# Editing a minibinder against a Ufm1-specific protease

Target, an ecdysozoan Ufm1-specific protease (possibly a single domain of it): MQDGIDDNGWGCAYRSFQTIWSWFILNGYTEKPVPTHREIQQTLVDIGDKQAKFVGSRQWIGSTEISFVLNELLKKTVLFSFPELECRFIATNSGAEVVERARELQRHFETVGTPVMIGGNMLAHTILGVDFNENSGETKFLILDPHYTGSEDIKTIVSKGWCAWKPSTFWSTAHFYNMVLPQPPSNAI

Starting design, a 64-residue minibinder: SARRRRELMLQVAPLADRASFGSEDDNPAIVAGARELLESQSDDDDDLDDEIRNRLESLVERFQ

Predicted complex (target, then binder):
């Protein structure tokens, strides 16, 4: 980790935001650099979502904060001109329901393609892909290593070993999960 | 009503975040928030999405 922050236990969703932002850079939506944890916190304070003491704290963020920061920071880019970024939210009662939503996630990765933050059991993960086998019903999830801090494309991240395919049992059946799926407009072809 | 569904999901998402990232100290706020939304959506004029209703009811049941 090269940004100088030890975020173990609280920073997973900040790292997931940074991965999502890197996707926006690589896909031509913005040239603004990946924000730091502190810059993400400052944005939430600037828009009135958090009090000033939030900046520099070890407080977690969730799916709503990710959507707020994405919206605020993208408004100021010359490459991305629309009134508001839409985000989808998928709340599930358990890991079993995360698996039941796999077709919806697969469709997301096949069309929009943004990384997805999933939170549950006091942890955040970044889903980069879903592999649903229509014949067996088996589902695997491509999960980014929480220590990855780069801004490379998904194929490079996979080839360098920073992510792994996880089985459906990776998700706990005992915990509630929430997902945020950024929905930028598609590029015209 | 995709607009109405989106607006309601923005109210549900903070509760789902607390359920996902919070501690047991957050449980009363989760339950209270979920109950408030369920009560506000019980009139005859609303087509409350079944998924949203089930989510809110699950939040109450699991975090009370």
């Amino acid at each position: 980790m090269q940004d100088g922050i030890d975020d173990n236990g609280w920073g997973c969703a900040y790292r997931s935001f940074q991965t999502i932002w890197s996707w926006f850079i690589l896909n031509g939506y913005t040239e603004k650099p990946v924000p730091t944890h502190r810059e993400i916190q400052q944005t939430l304070v600037d828009i009135g979502d958090k009090q000033a003491k939030f900046v520099g704290s070890r407080q977690w963020i969730g799916s709503t904060e990710i959507s707020f920061v994405l919206n605020e920071l993208l408004k100021k880019t010359v490459l991305f001109s629309f009134p508001e970024l839409e985000c989808r939210f998928i709340a599930t009662n358990s890991g079993a329901e995360v698996v039941e939503r796999a077709r919806e996630l697969q469709r997301h990765f096949e069309t929009v393609g943004t990384p997805v933050m999933i939170g549950g059991n006091m942890l955040a993960h970044t889903i980069l892909g879903v592999d649903f086998n229509e014949n067996s019903g088996e589902t695997k999830f491509l999960i980014l290593d929480p220590h990855y801090t780069g801004s490379e494309d998904i194929k490079t991240i996979v080839s360098k070993g920073w992510c792994a395919w996880k089985p459906s049992t990776f998700w706990s059946t005992a915990h509630f999960y929430n997902m945020v799926l950024p929905q930028p407009p598609s590029n015209a072809i | 009503s995709a607009r109405r569904r989106r607006e309601l999901m923005l109210q549900v998402a903070p509760l789902a975040d607390r359920a996902s990232f919070g501690s047991e100290d957050d449980n009363p706020a989760i339950v209270a928030g979920a109950r408030e939304l369920l009560e506000s959506q019980s009139d005859d004029d609303d087509d409350l999405d079944d998924e949203i209703r089930n989510r809110l009811e699950s939040l109450v049941e699991r975090f009370q």

Binder helix 1 lies across target F89, T64 and W60, with D17 hydrogen-bonding to target S63, T64 and N178 and F21 resting between target W60 and M117. Helix 3 covers target A91, N93 and F176, and its E51 pairs with target R101.

Every structure and binding effect here is computed, and none is measured. Each variant is built on and compared with the incumbent, the best design so far.

## A13N and D17E

This pair is predicted to impair binding severely, leaving no reliable pose. In the incumbent, A13 sits against target F89 and D17 hydrogen-bonds to the S63 and T64 backbone. Both edits add bulk, so crowding is plausible.

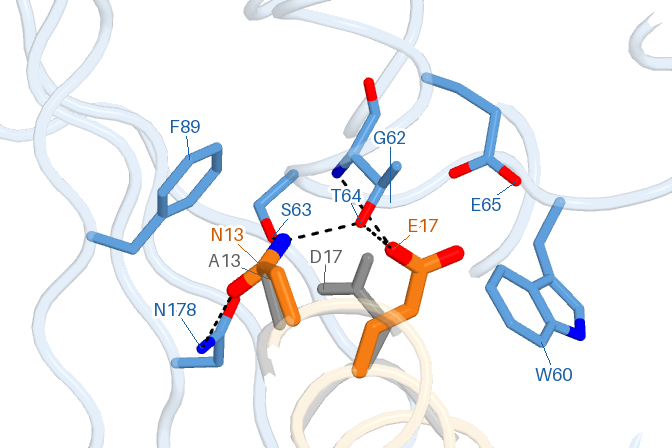
D17E and A13N near target S63, T64, F89 and N178, with old side chains gray, new ones orange and target residues blue. Only one of the repeated predictions is pictured each time, with dashes for its possible hydrogen bonds; only those that persist from model to model count as bonds in the text.

## F21W, E51R and L59E

Predicted affinity is far lower, and no dependable complex emerges. The edits enlarge the ring beside target W60, reverse the charge facing target R101 and put an acid against target F176. Any of these could be responsible.

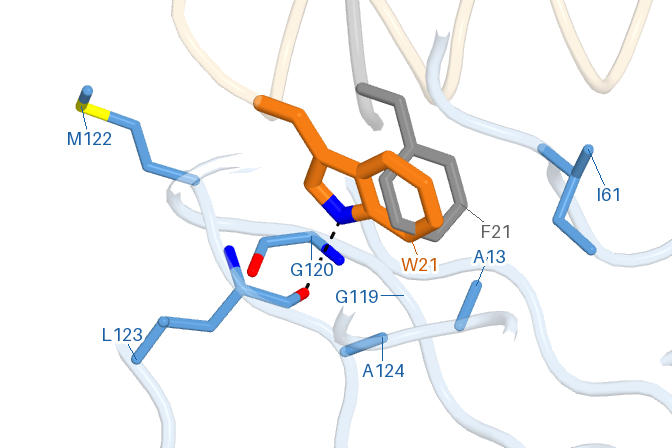
F21W near target I61, G119, M122 and A124.

## P14F, A16T, F21M and E51R

The combination is computed to be strongly unfavorable. On helix 1, F14 only grazes target T64, T16 trades target F176 for A91, and M21 loses target G62, M117 and A124. On helix 3, R51 replaces the salt bridge to target R101 with a likely repulsion.

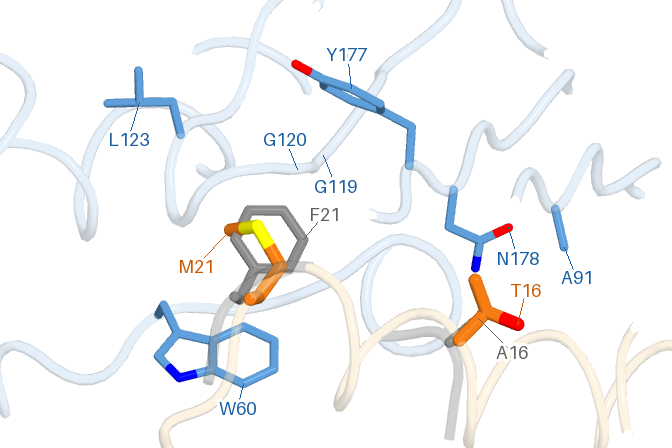
F21M and A16T near target W60, A91, G119 and N178.

## R18L and E51Q

These edits are predicted to be very harmful. R18 only brushes target W60, so the likelier cost is E51's salt bridge to target R101, which neutral glutamine cannot form. Binder R55 also lets go of target N93 and F176.

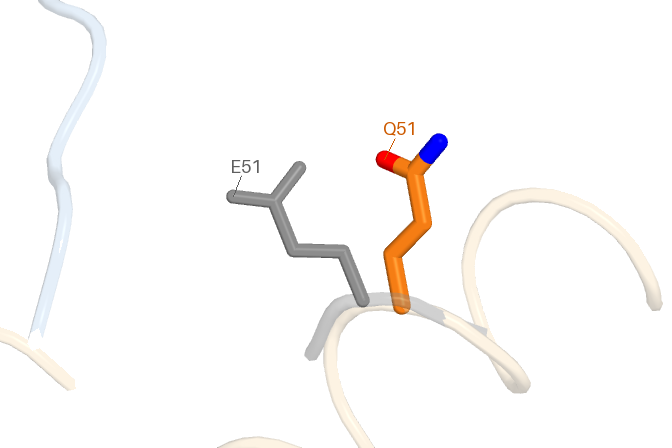
E51Q, with the old binder laid onto the new pose and no target residue near enough to draw.

## S20V and R55V

The two valines are predicted to improve binding, and both carry forward. Position 20 gives up serine's hydrogen bonds to the target G119 and N178 backbone but packs against target G119, G120, F176 and Y177, keeping its backbone bond to M122. V55 retains only target A91, shedding arginine's polar contacts and its proximity to the like-charged target R101. Better nonpolar packing or less repulsion could explain the gain.

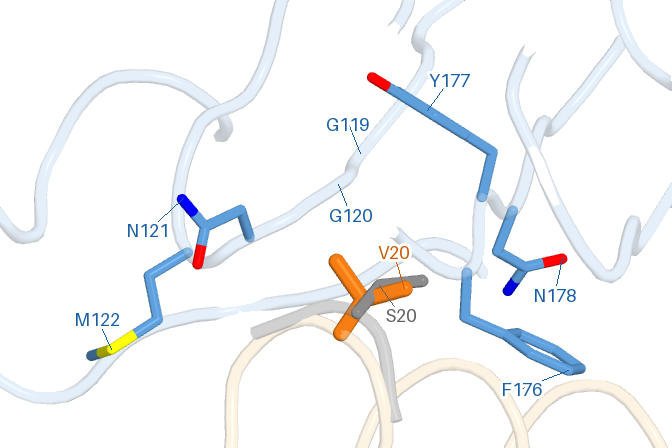
S20V near target G119, G120, M122, F176 and Y177.

## L10M, D17Q and S58G

Here predicted affinity is much lower. M10 still meets target F89, while G58 loses serine's contact with target F176. Q17 keeps hydrogen bonds to target S63 and T64 but exchanges N178 for E65. A short carboxylate may suit those backbone groups better than a longer amide.

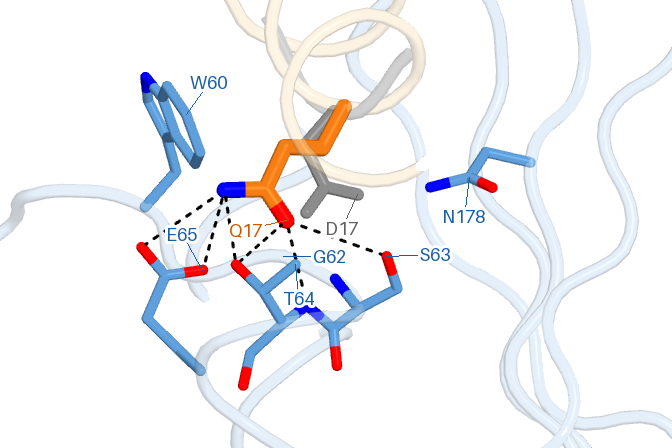
D17Q near target S63, T64, E65 and N178.

## F21V and S58M

This variant is computed to be highly unfavorable, and the pose shifts. Of F21's broad contact, V21 keeps only target W60, probably because it is too short to fill the pocket. M58 spreads over target A91, T92, N93 and F176 without rescuing the design.

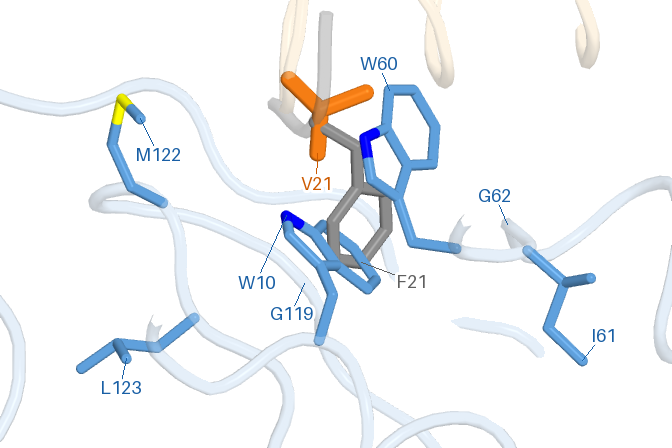
F21V near target W60, G62, G119 and M122.

## M9W, D17N and N54S

Together these are predicted to impair binding greatly, and the complex has no trustworthy pose. W9 adds bulk where methionine meets target F89, and S54 replaces a residue that scarcely reaches target N93. N17 keeps aspartate's size without its charge, hinting that the charge matters.

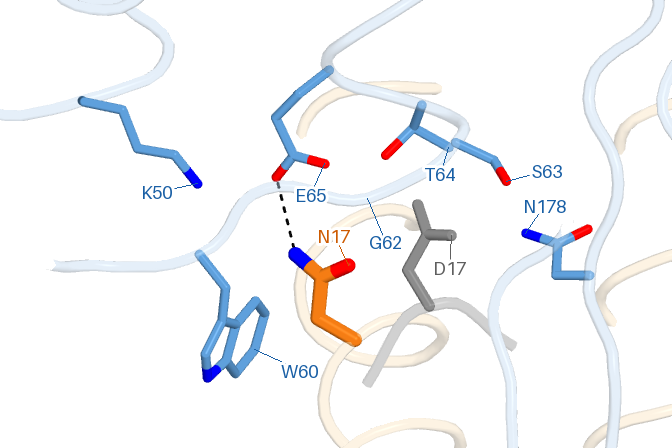
D17N near target G62, S63, T64 and N178.

## R6G, A16D and E51Q

Predicted affinity is again far lower, with no credible placement of the binder. The edits remove the acid–base pairing with both target E86 and R101, and put a charge where A16 fits against target N178. Their separate costs cannot be resolved.

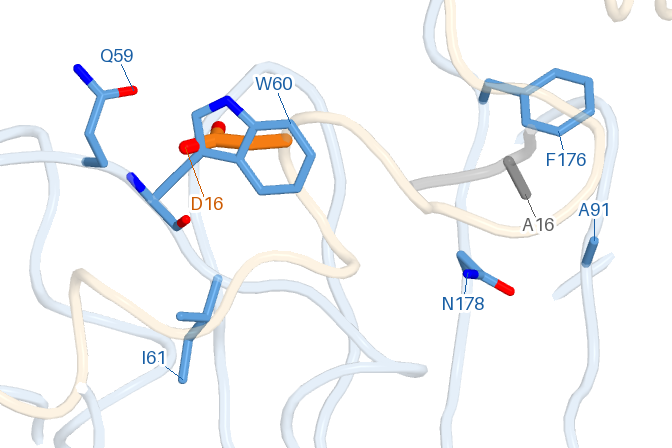
A16D laid onto the earlier design's pose, near target A91, F176 and N178.

## N54S, S58G and F63L

These helix 3 edits are predicted to be helpful, and all join the incumbent. S54 hydrogen-bonds to target N93, which asparagine hardly reached. L63 packs against target F176, whereas phenylalanine had no lasting contact, and G58 touches both target residues only lightly. Smaller side chains may let the helix settle better. N54S and S58G each appeared in a losing variant, so those losses probably came from the accompanying edits.

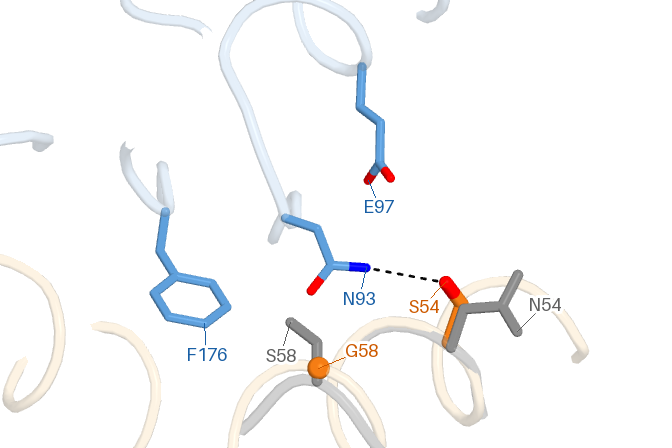
N54S and S58G near target N93, E97 and F176.

## P14R, S23G, S42A and D47A

Predicted affinity is higher, and the whole set carries forward. Proline packed on target T64, whereas R14 forms salt bridges with target D49 and E65 and lies against F68, despite the positive K50 nearby. Binder L10 also gains target T64 and F68. The three loop positions have no persistent target contact before or after, making R14 the likeliest contributor, though it is not tested alone.

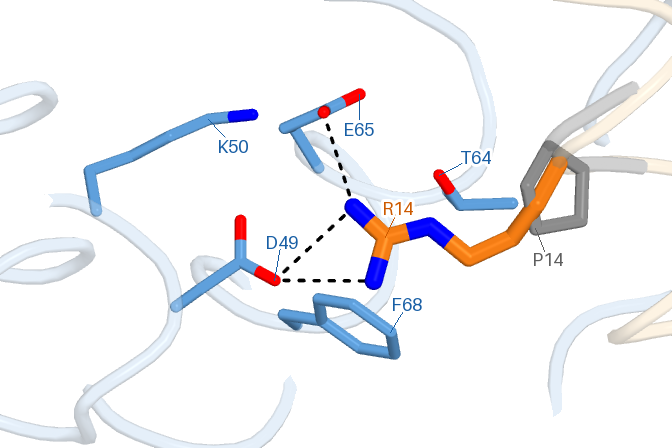
P14R near target D49, K50, E65 and F68.

## A13S and G22N

The pair is predicted to be harmless but no improvement, so the incumbent stays. S13 adds a hydrogen bond to target N178, and loop residue N22 adds one to target W60. These may be offset as D17 loses a bond to target S63 and F21 loses target M117 and G119.

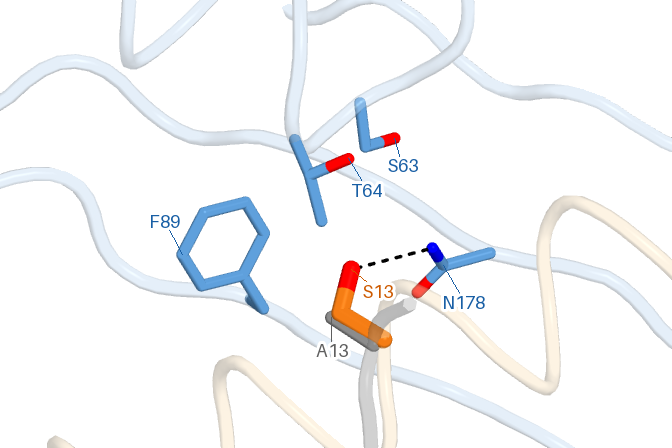
A13S near target S63, T64, F89 and N178.

## L10V, V55M and L59F

Predicted binding is essentially unchanged, and the edits are not kept. V10 holds target F89 but no longer reaches T64 or F68. M55 extends from target A91 to T92, N93 and F176, and F59 meets target F176 as leucine does. Packing lost on helix 1 may balance packing gained on helix 3.

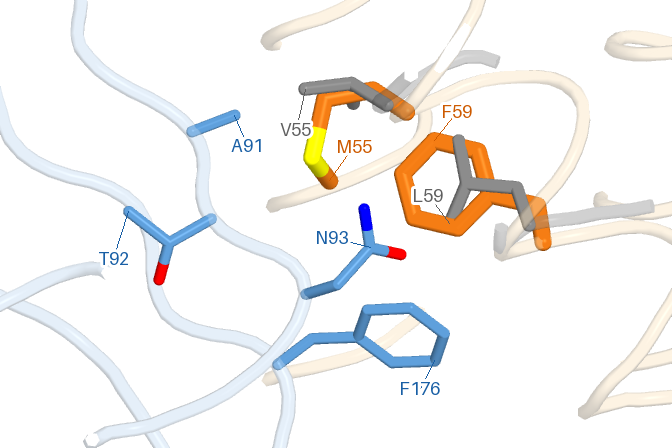
V55M and L59F near target A91, T92, N93 and F176.

## M9Q, L59F and R62L

This set is computed to be unfavorable. Polar Q9 loses methionine's packing on target F89 and I90. L62 keeps target F176 but cannot make arginine's hydrogen bonds to the N93 and A174 backbone, and S54 loses a bond to target N93. F59 still meets target F176 and was tolerated before, so the other edits are more suspect.

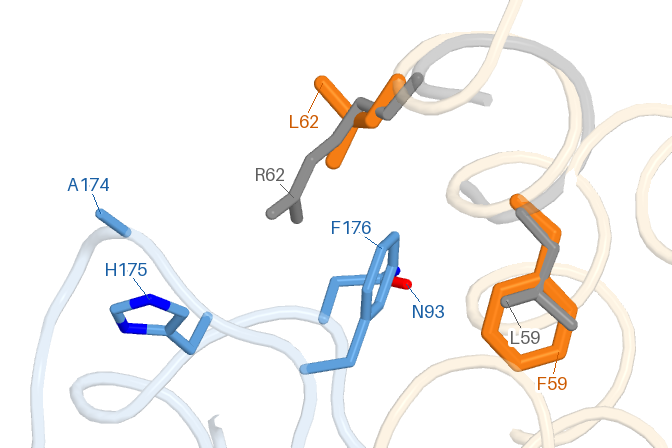
R62L and L59F near target N93, A174, H175 and F176.

## L10F, A13G and E51L

These changes are predicted to impair binding. F10 has the same partners as leucine, but G13 and binder M9 both lose target F89, and L51 forfeits the salt bridge to target R101. Glycine may also destabilize helix 1.

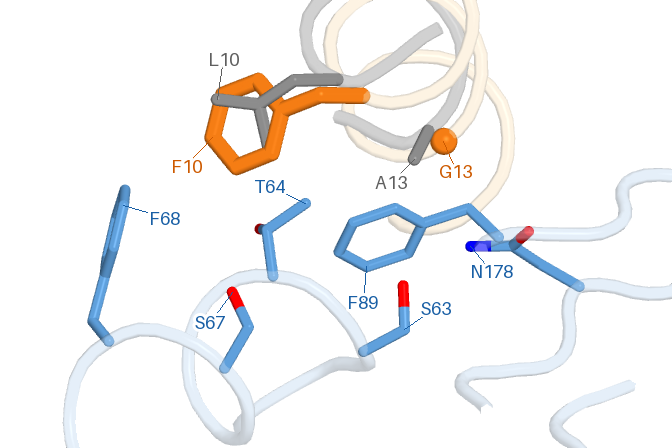
L10F and A13G near target T64, F68, F89 and N178.

## V20I, D45P and R62Q

Predicted affinity is about the same, and the incumbent stands. I20 keeps valine's contacts and adds target N178, while loop position 45 stays clear of the target. Q62 retains target F176 but loses arginine's hydrogen bonds, suggesting that they are dispensable or that I20 compensates.

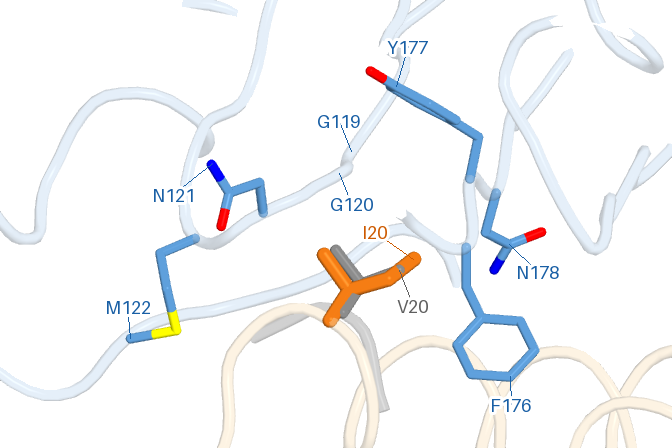
V20I near target G119, G120, F176, Y177 and N178.

## R14F, F21M and R62F

The variant is predicted to be harmful. F14 gives up the salt bridges to target D49 and E65, although binder R18 picks up E65. M21 keeps only target W60 and M122, probably filling the pocket less well than a ring. F62 holds target F176 without arginine's hydrogen bonds.

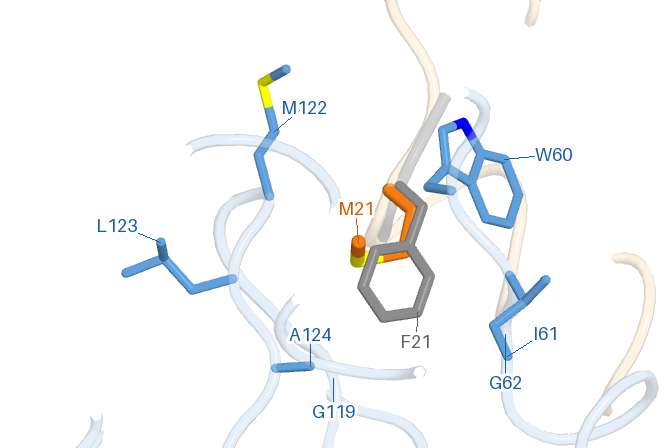
F21M near target W60, G62, G119, M122 and A124.

## The final design

The best design overall carries P14R, S20V, S23G, S42A, D47A, N54S, R55V, S58G and F63L. Its predicted binding is far better than the starting design's, and its interface is modelled with confidence.

Final sequence: SARRRRELMLQVARLADRAVFGGEDDNPAIVAGARELLESQADDDDALDDEIRSVLEGLVERLQ

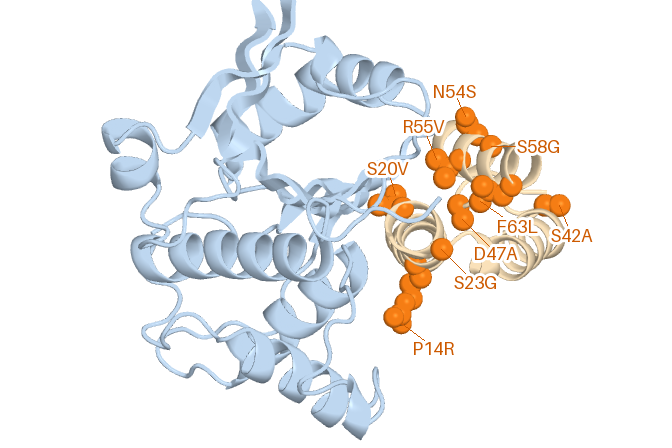
The final complex, with the target pale blue, the binder pale orange and side chains that differ from the start as orange spheres.

## What this target wants

Every variant combines edits, so these preferences are inferences.

On helix 1, the predictions favor aspartate at 17 against target S63 and T64, and phenylalanine at 21 between target W60, M117 and A124. Every variant replacing either fares worse. They also favor valine or isoleucine at 20 beside target G119 and Y177, and arginine at 14 facing target D49 and E65. Target F89 suits methionine at 9, an aliphatic residue at 10 and alanine or serine at 13. The best designs keep A16 beside target N178 and R6 paired with target E86.

On helix 3, the predictions favor glutamate at 51 opposite target R101, serine at 54 for target N93, valine or methionine at 55 over target A91, and glycine at 58. Nonpolar side chains at 59 and 63 cover target F176, alongside arginine or glutamine at 62.

The changes to avoid are those that recur in designs with lower predicted affinity: altering the length or charge of D17, resizing F21, removing the acid at 51, enlarging A16 or replacing M9. Extra contacts alone are no guarantee of better predicted binding, since gains in one place often come with losses in another.